# Modelled recognition of an Alteromonas YqcC family protein by an antibody Fv

The target is a YqcC family protein from Alteromonas, possibly one domain of a longer sequence. The binder is an antibody Fv, one heavy and one light variable domain, and residues are numbered sequentially along each chain.

Target sequence: MYDEILPLLDSLEAQMKHRGLWSNKRPSAAALASTEPFACDSLSFNQWLQFIFIPRFKALILNHRPLPATIAISPAAQVWLADEVAIQKVLTEIDQTVAANASGNIGND

Starting binder, heavy then light: VH: EVQLVESGGGLVQPGGSLRLSCAASGFTFSKYTMTWVRQAPGKGLEWVSYIVGDGSYTYYADSVKGRFTISRDNSKNTLYLQMNSLRAEDTAVYYCAREGLFGLHVGMDVWGQGTLVTVSS VL: DIQMTQSPSSLSASVGDRVTITCQASQDIYRMLNWYQQKPGKAPKLLIYDAAKLQTGVPSRFSGSGSGTDFTFTISSLQPEDIATYYCQQVYKNPFTFGQGTKVEIK

A model of the two together, with the target as the first chain:
């Protein structure tokens, strides 16, 4: 599972850079502190992917920590990155890989 | 009530061995990564080791690698730390802690009260 | 290993004072930082996770802020029961290192 997801996260980053959705500027600490789903009140969805999802998910994997049983990012991407078919496909593969291994996942209620 | 209770601490000579236990109750033990953290007298907290829920992965601080072995028995809801080749610098209160998952963030949300290990001639 | 440096090492303040503790990471840890309180003779207690989110049951006078390498922990109005040592911890890369601690006392 972890060996399958790391290349997908690298592909996600590469696709975002190719599409001009990768920023050189970090959002403010206040924007990053959002408690809303996907930080939707303060970040664009591509900012959430770049500054919140990718680094945290990668850290869980590299530190061999349990992943959530489901992450369900693909439905949000269909709404907020509707024109980004390649990015949506990568996120769907990540969601499916996590879900296919849900019986092995730990720490999710 | 979620609880962690350490036991097995005591006085041991340098080069000796000791096995610590941590009894867990009030939660599904096998779902959680478990951690040992130690604190030398008058000093700060030092992360020691963790073990994932199914026991398939462990990680150790360099200061204890090769001498300490973390393990768990999920049928007994118990975490263990086997400490071999003990040194004076291993003298500390040893805490077990549960690693909670808050979305994608980890935090040690439940701690035991600690057990004292003294390594002295 | 990621080094976590707290400042100050100790402080004294009066009841009602605003107390500020800083924590600096040796590299970017995003917001992957916790704050713990350890009262004398007791086990640590998680107060703040994800740099700024309060754990359940933690009084609102406690707060955290920051991202990247520089983080701040604040007690808005110090109370007598807040006498403790406070620790930051990064949870970005193994080993999940702690800061050296900040001892807070009432003067």
């Amino acid at each position: 599972m972890y060996d399958e997801i790391l290349p997908l996260l690298d592909s996600l980053e590469a696709q975002m850079k190719h599409r001009g959705l990768w920023s050189n500027k970090r959002p403010s600490a206040a924007a990053l502190a959002s408690t809303e789903p996907f930080a939707c009140d303060s970040l664009s969805f591509n900012q959430w992917l770049q500054f919140i999802f990718i680094p945290r998910f990668k850290a869980l994997i590299l530190n061999h920590r349990p992943l959530p049983a489901t992450i369900a990012i693909s439905p949000a991407a269909q709404v907020w990155l509707a024109d980004e078919v390649a990015i949506q496909k990568v996120l769907t593969e990540i969601d499916q890989t996590v879900a296919a291994n849900a019986s092995g996942n730990i720490g999710n209620d | 009530e979620v609880q962690l209770v350490e036991s097995g601490g005591g006085l041991v000579q340098p080069g000796g061995s000791l096995r610590l236990s941590c009894a867990a109750s009030g939660f599904t033990f096998s779902k959680y990564t478990m951690t040992w953290v130690r604190q030398a007298p008058g000093k700060g907290l030092e992360w020691v080791s963790y073990i994932v829920g199914d026991g398939s992965y462990t990680y150790y601080a360099d200061s204890v690698k090769g001498r300490f072995t973390i393990s768990r028995d999920n049928s007994k809801n118990t975490l263990y730390l086997q400490m071999n080749s003990l040194r004076a610098e291993d003298t500390a209160v040893y805490y077990c802690a549960r690693e909670g998952l808050f979305g994608l963030h980890v935090g040690m949300d439940v701690w035991g009260q600690g057990t004292l290990v003294t390594v002295s001639s | 290993d990621i080094q976590m440096t707290q400042s100050p090492s100790s402080l004294s303040a009066s009841v009602g004072d605003r107390v500020t503790i800083t924590c600096q990471a040796s590299q970017d840890i995003y917001r992957m930082l916790n704050w713990y309180q350890q009262k004398p003779g007791k086990a640590p207690k998680l107060l703040i996770y994800d740099a700024a989110k309060l754990q359940t049951g933690v009084p609102s006078r406690f707060s955290g802020s920051g991202s990247g390498t520089d983080f701040t922990f604040t007690i808005s109005s110090l109370q007598p029961e807040d006498i403790a040592t406070y620790y930051c911890q990064q949870v970005y890369k193994n080993p999940f290192t702690f800061g050296q601690g900040t001892k807070v006392e009432i003067k």

Structures and outcomes alike are computed, not measured: each effect comes from comparing how favorably a structure prediction model rates the interfaces.

## The site and the starting complex

The site on the target combines helical residues, among them Leu32, Phe53, Arg56, Phe57, Ala59, Leu60 and Asn63, with loops that include Arg26 and the stretch from His64 to Pro68. It is greasy in the middle and carries three arginines.

In the starting model, heavy Leu104 packs among target Phe53, Arg56, Phe57, Leu60 and Pro68. Acidic binder residues pair with the arginines: heavy Glu99 with Arg65, light Asp28 with Arg26, and light Asp50 with Arg56. Light Tyr92 packs on Ala59, and its backbone hydrogen-bonds to Asn63.

## The hydrophobic center and its neighbors

In trial 1, the binder bearing heavy leucine 104 to methionine and light alanine 52 to serine is predicted to outperform the starting design. Met104 keeps the contacts with target Phe53, Arg56, Phe57 and Leu60 but gives up Pro68, while Ser52 only grazes Ala33. Nearby, light Arg31 gains a hydrogen bond to the backbone of Leu32, and light Met32 reaches Pro55. Methionine is also hydrophobic, which probably lets it suit this pocket, but the two mutations are not separated. Both enter the working design.

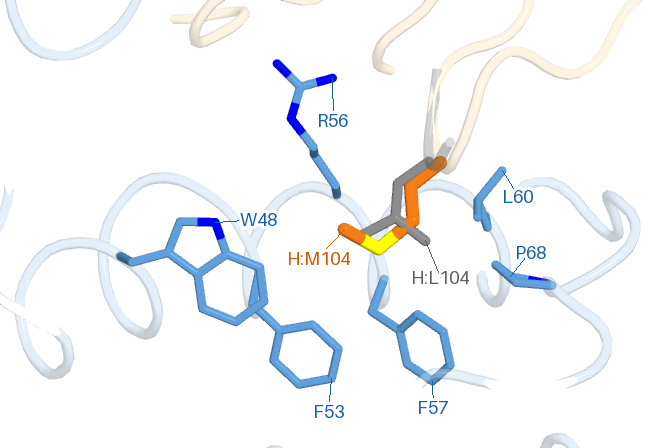
Heavy leucine 104 to methionine, near target Trp48, Phe53, Arg56, Phe57, Leu60 and Pro68, with the old side chain gray, the new one orange and target residues blue. The close-ups each come from a single predicted structure, whose polar contacts are dashed; only those that persist from model to model count as bonds in the text.

In trial 2, as a variant of the working design, heavy glutamate 99 to methionine with light methionine 32 to isoleucine is predicted to be a far weaker binder of the target. Before the change, Glu99 forms a salt bridge with target Arg65, and light Met32 packs on Pro55, Arg56 and Ala59. The model settles on no reliable placement for the double mutant, so its new contacts cannot be read. Methionine has no charge to offer Arg65, a likely part of the loss, though the share due to Ile32 is unknown. The working design stands.

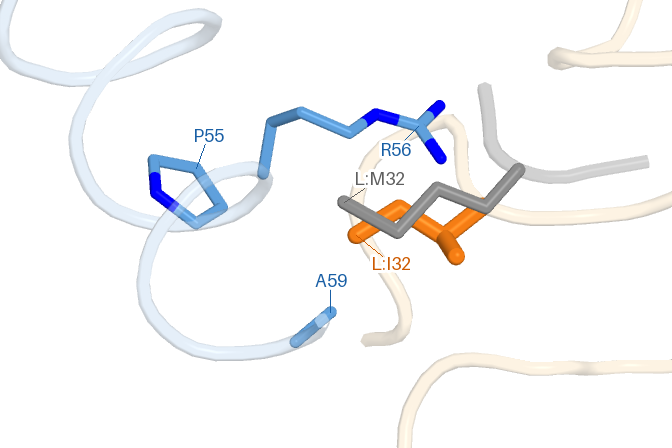
Light methionine 32 to isoleucine, near target Pro55, Arg56 and Ala59.

In trial 3, carrying light tyrosine 92 to glycine, the complex with the target is predicted to be far less stable than the working design. Tyr92 packs its ring on target Ala59 and hydrogen-bonds through its backbone to Asn63. Glycine has no side chain to cover Ala59, which may be why the model again finds no dependable arrangement. The mutation is dropped.

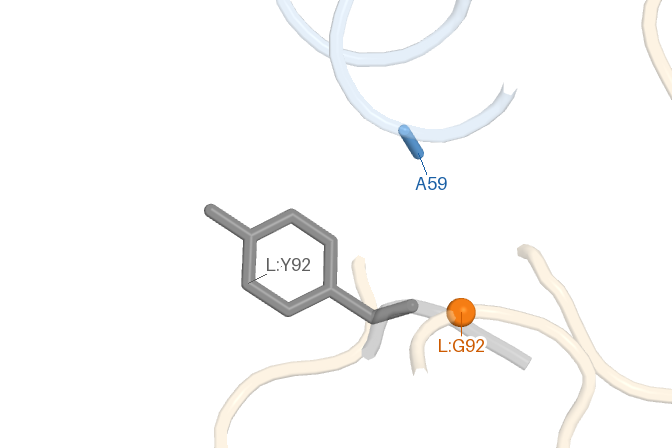
Light tyrosine 92 to glycine, near target Ala59.

## The light-chain edge and the heavy-chain rim

In trial 4, light tyrosine 30 to phenylalanine, when placed in the working design, is predicted to leave binding to the target about where it was. Tyr30 packs on target Arg26 and Pro55; Phe30 keeps only Pro55. The ring remains and the hydroxyl goes, so that polar group seems to matter little here. The working design keeps tyrosine.

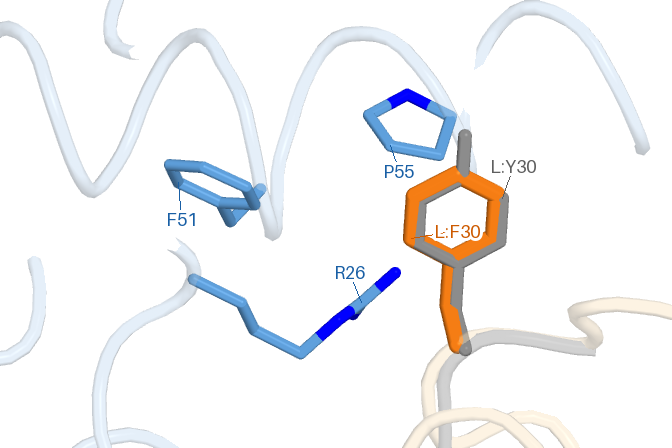
Light tyrosine 30 to phenylalanine, near target Arg26, Phe51 and Pro55.

In trial 5, binding-wise, the heavy threonine 33 to histidine variant is predicted to be impaired. Thr33 lightly brushes target Arg65 and Pro66, whereas His33 packs on Pro66, and heavy Tyr50 gains a hydrogen bond to the backbone of His64. These contacts look like gains and do not explain the decline. Threonine stays.

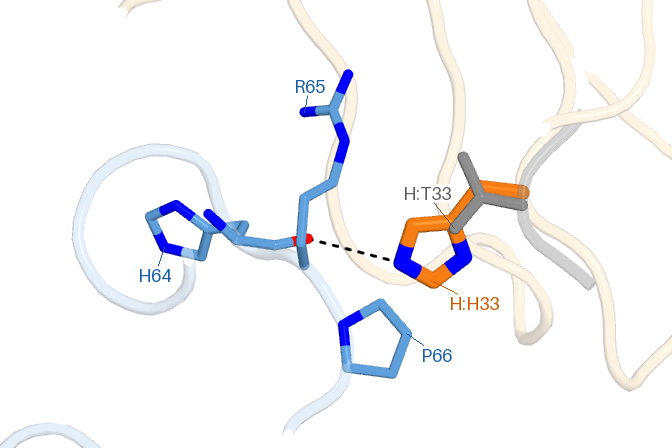
Heavy threonine 33 to histidine, near target His64, Arg65 and Pro66.

In trial 6, the binder bearing heavy tyrosine 57 to histidine and light tyrosine 30 to aspartate is predicted to perform much like the working design. His57 packs on target His64, as Tyr57 does. Asp30 trades packing on Arg26 and Pro55 for salt bridges with Arg26 and Arg56. Light Asn94 gains a side-chain hydrogen bond to the backbone of Asn63, but light Asp28 loses its salt bridge with Arg26, Arg31 its bond to Leu32, and Met32 its packing on Pro55. The new charge pairs may simply be offset by these losses. Neither mutation is carried forward.

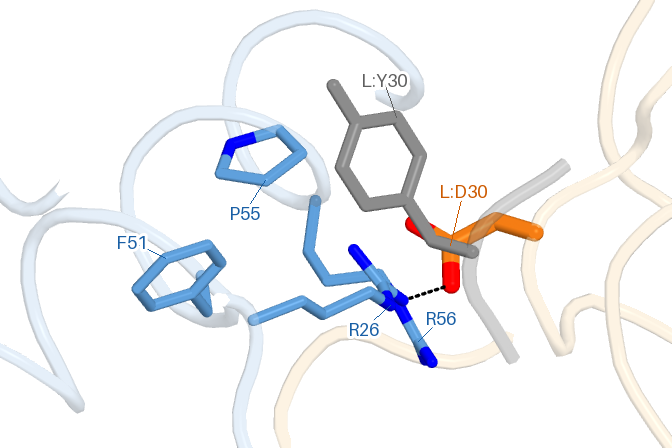
Light tyrosine 30 to aspartate, near target Arg26, Phe51, Pro55 and Arg56.

## Light CDR-L1 beside Arg56

In trial 7, as a variant of the working design, light arginine 31 to glutamine is predicted to be a stronger binder of the target. Arg31 packs on target Leu32 and Ala33 and bonds to the backbone of Leu32, but its positive charge lies close to that of Arg56. Gln31 still packs on Leu32 and now hydrogen-bonds to Arg56, while light Ser67 comes to pack on Ala29. Replacing a like charge with a neutral polar group plausibly accounts for the gain. Glutamine joins the working design.

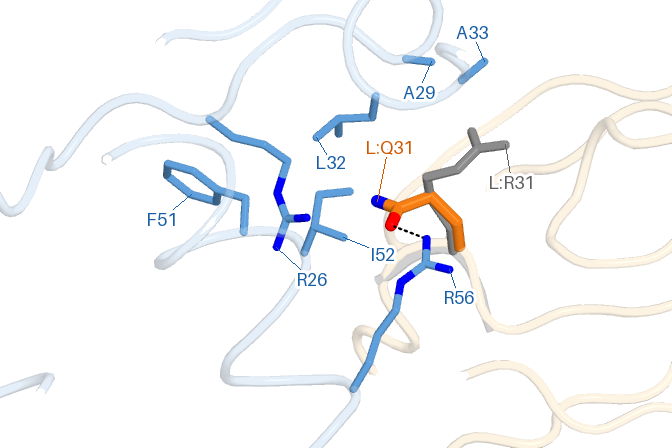
Light arginine 31 to glutamine, near target Arg26, Ala29, Leu32, Ala33, Phe51, Ile52 and Arg56.

In trial 8, carrying light glutamine 31 to isoleucine, the complex with the target is predicted to be less stable than the working design. Ile31 packs on target Leu32 and Ile52 but loses the hydrogen bond to Arg56, which a hydrocarbon side chain cannot make; that is a likely reason for the decline. Elsewhere, heavy Leu101 swaps Leu60 for Pro66, and light Ser67 leaves Ala29. Gln31 is retained.

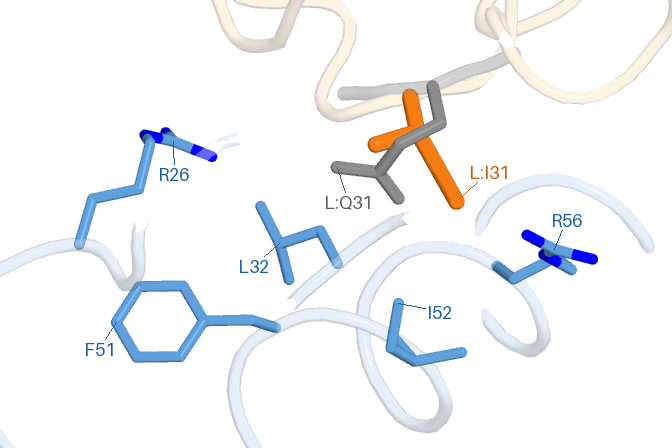
Light glutamine 31 to isoleucine, near target Arg26, Leu32, Phe51, Ile52 and Arg56.

## Heavy CDR-H2, CDR-H3 and light Tyr92

In trial 9, heavy valine 52 to asparagine, when placed in the working design, is predicted to leave binding to the target essentially unmoved. Valine and asparagine alike make only slight contact with target His64, so the change in polarity has little to act on. Valine remains.

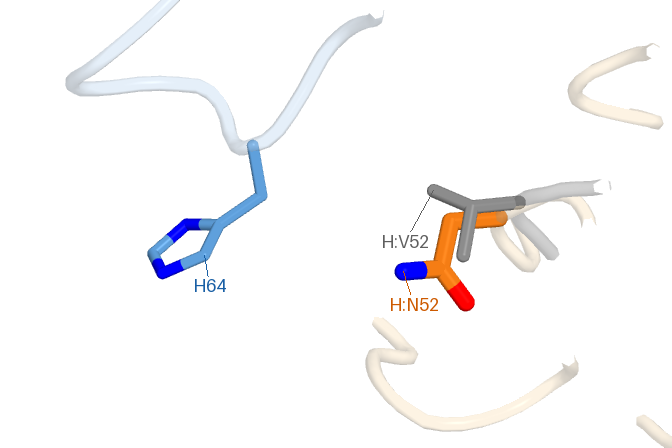
Heavy valine 52 to asparagine, near target His64.

In trial 10, binding-wise, the variant with heavy arginine 98 to serine and light tyrosine 92 to lysine is predicted to be impaired. Arg98 has only a faint contact with target Asn108, which Ser98 lacks. Lys92 keeps the backbone hydrogen bond to Asn63 but not the packing on Ala59. Heavy Leu101 also loses Leu60, and heavy Met104 loses Phe53 and Arg56, though heavy Val52 now packs on His64. Lysine lacks an aromatic ring, a plausible handicap beside Ala59, but the pair cannot be untangled. Both mutations are set aside.

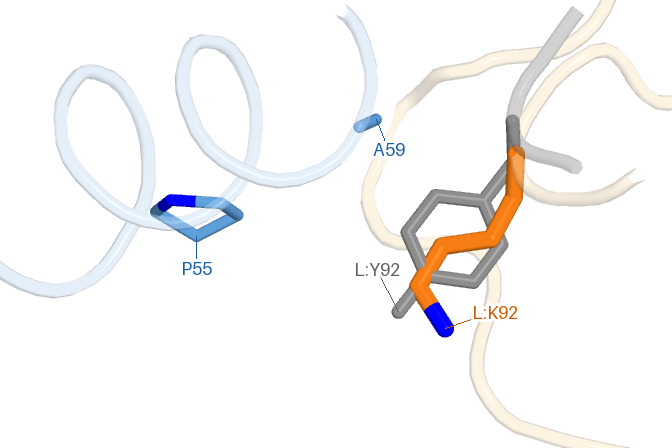
Light tyrosine 92 to lysine, near target Pro55 and Ala59.

In trial 11, the binder bearing heavy phenylalanine 102 to aspartate and heavy valine 106 to glycine is predicted to underperform the working design. Phe102 lightly touches target Asn108, and Val106 touches Leu60 and Arg65; their replacements have no lasting contact. The whole binder shifts, with heavy Leu101 losing Leu60, heavy Met104 losing Phe53 and light Ser67 losing Ala29. Both mutations remove hydrophobic bulk, which may contribute, but neither can be blamed alone. The working design is unchanged.

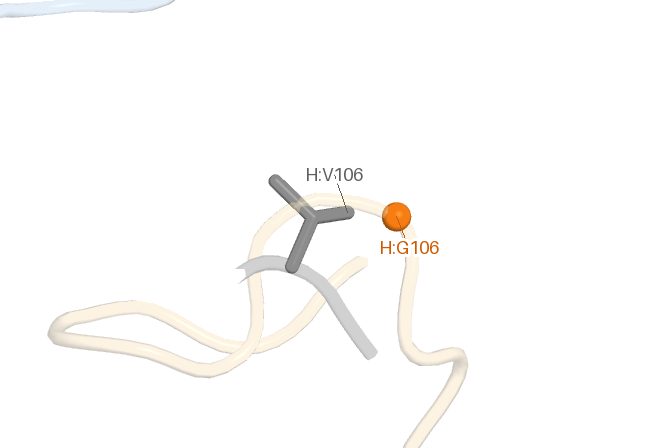
Heavy valine 106 to glycine, with the old binder laid onto the new pose and no target residue close enough to be drawn.

In trial 12, as a variant of the working design, heavy valine 52 to threonine is predicted to be an equally effective binder of the target, near enough. Thr52, like Val52, only skims target His64, so a small hydroxyl probably changes little. Valine is kept.

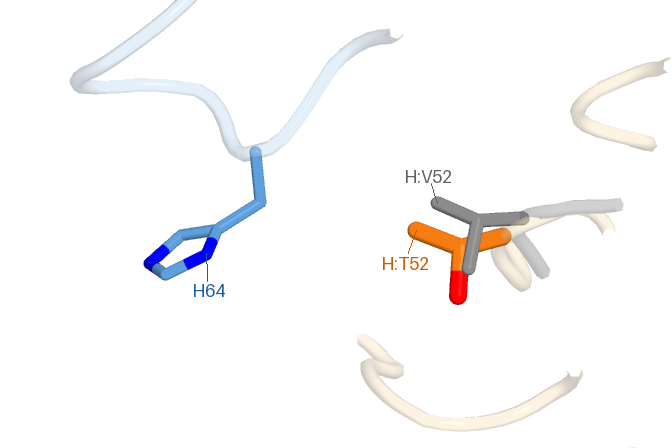
Heavy valine 52 to threonine, near target His64.

In trial 13, carrying heavy glutamate 99 to glutamine, the complex with the target is predicted to be far less stable than the working design. Gln99 still hydrogen-bonds to target Arg65 and packs on it, but the salt bridge is gone. Heavy Tyr50 loses its own hydrogen bond to Arg65, and heavy Leu101 moves from Leu60 to Pro66. Since glutamine is close to glutamate in size but neutral, the missing negative charge is the likeliest cause. Glutamate stays.

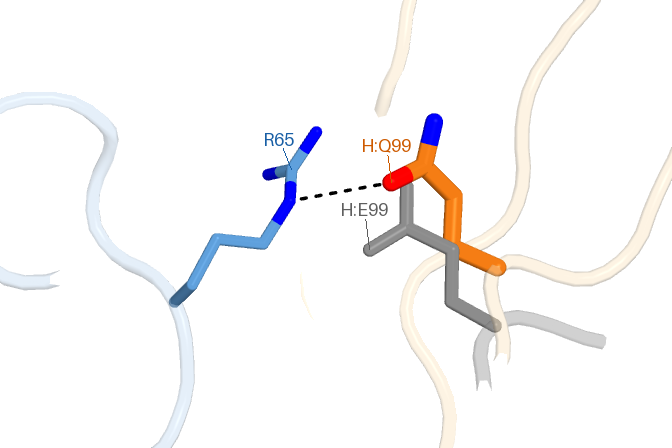
Heavy glutamate 99 to glutamine, near target Arg65.

## The light-chain periphery

In trial 14, light lysine 53 to arginine, when placed in the working design, is predicted to leave binding to the target about where it was. Lys53 sits with its positive charge near that of target Arg56. Arg53 instead bonds to the backbone of Ser34 and packs on Thr35, yet these contacts bring no predicted benefit, and they do not show why. Lysine remains.

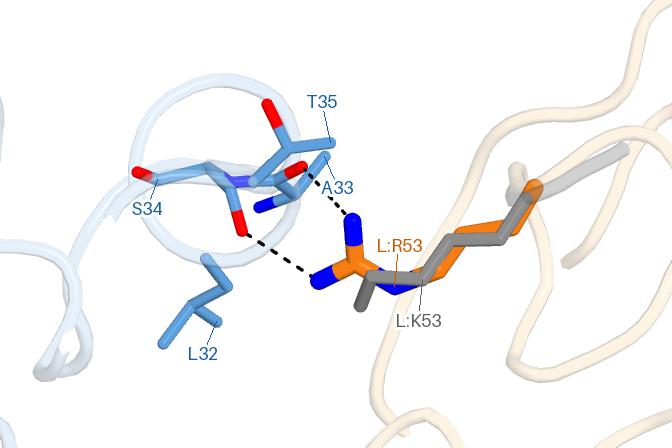
Light lysine 53 to arginine, near target Leu32, Ala33, Ser34 and Thr35.

In trial 15, binding-wise, the light lysine 93 to glutamate variant is predicted to be essentially unchanged. Both side chains make only marginal contact with target Asn63, so even a reversal of charge appears to have little to act on. The working design keeps lysine.

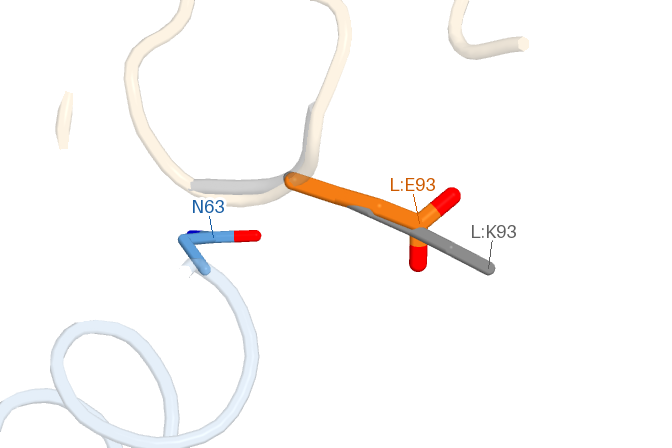
Light lysine 93 to glutamate, near target Asn63.

## The resulting complex and what the site asks for

The best design overall is therefore the one from trial 7, with heavy Met104, light Ser52 and light Gln31. It is predicted to be far better than the start.

Final binder, heavy then light: VH: EVQLVESGGGLVQPGGSLRLSCAASGFTFSKYTMTWVRQAPGKGLEWVSYIVGDGSYTYYADSVKGRFTISRDNSKNTLYLQMNSLRAEDTAVYYCAREGLFGMHVGMDVWGQGTLVTVSS VL: DIQMTQSPSSLSASVGDRVTITCQASQDIYQMLNWYQQKPGKAPKLLIYDASKLQTGVPSRFSGSGSGTDFTFTISSLQPEDIATYYCQQVYKNPFTFGQGTKVEIK

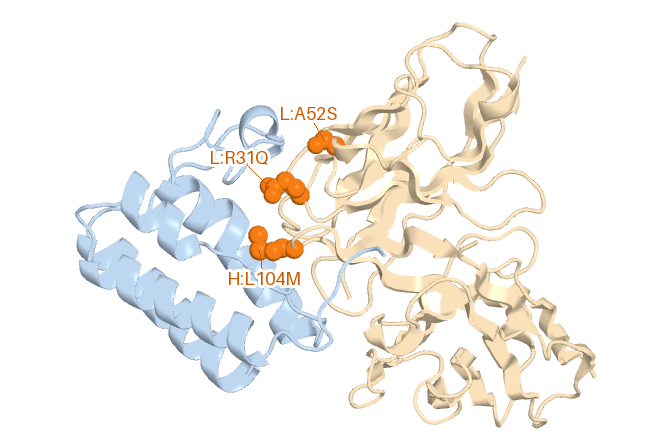
The whole final complex, with the target pale blue, the binder pale orange and the side chains that differ from the start shown as orange spheres.

The predictions favor a negative charge at heavy position 99, facing target Arg65. Neutral glutamine alone fares far worse, and methionine does so alongside another mutation. At light position 92 they favor an aromatic side chain over Ala59: glycine alone is far worse, and lysine, tested with a second mutation, is worse.

Light position 31 calls for a neutral polar side chain that can reach Arg56 while packing on Leu32. Arginine brings a like charge and isoleucine cannot hydrogen-bond, and both rank below glutamine. At heavy position 104, a flexible hydrophobic residue suits the pocket formed by Phe53, Arg56, Phe57 and Leu60, though methionine's advantage over leucine is not isolated from the serine at light 52.

Other positions are more tolerant. Light 30 accepts phenylalanine and, in a paired trial, aspartate, while heavy 52 and light 53 and 93 accept the changes tried. Heavy 33 is better left as threonine than made histidine, for reasons the contacts leave open. What the predictions advise against is neutralizing Glu99, stripping the ring from Tyr92, or placing a positive or purely greasy side chain at light 31.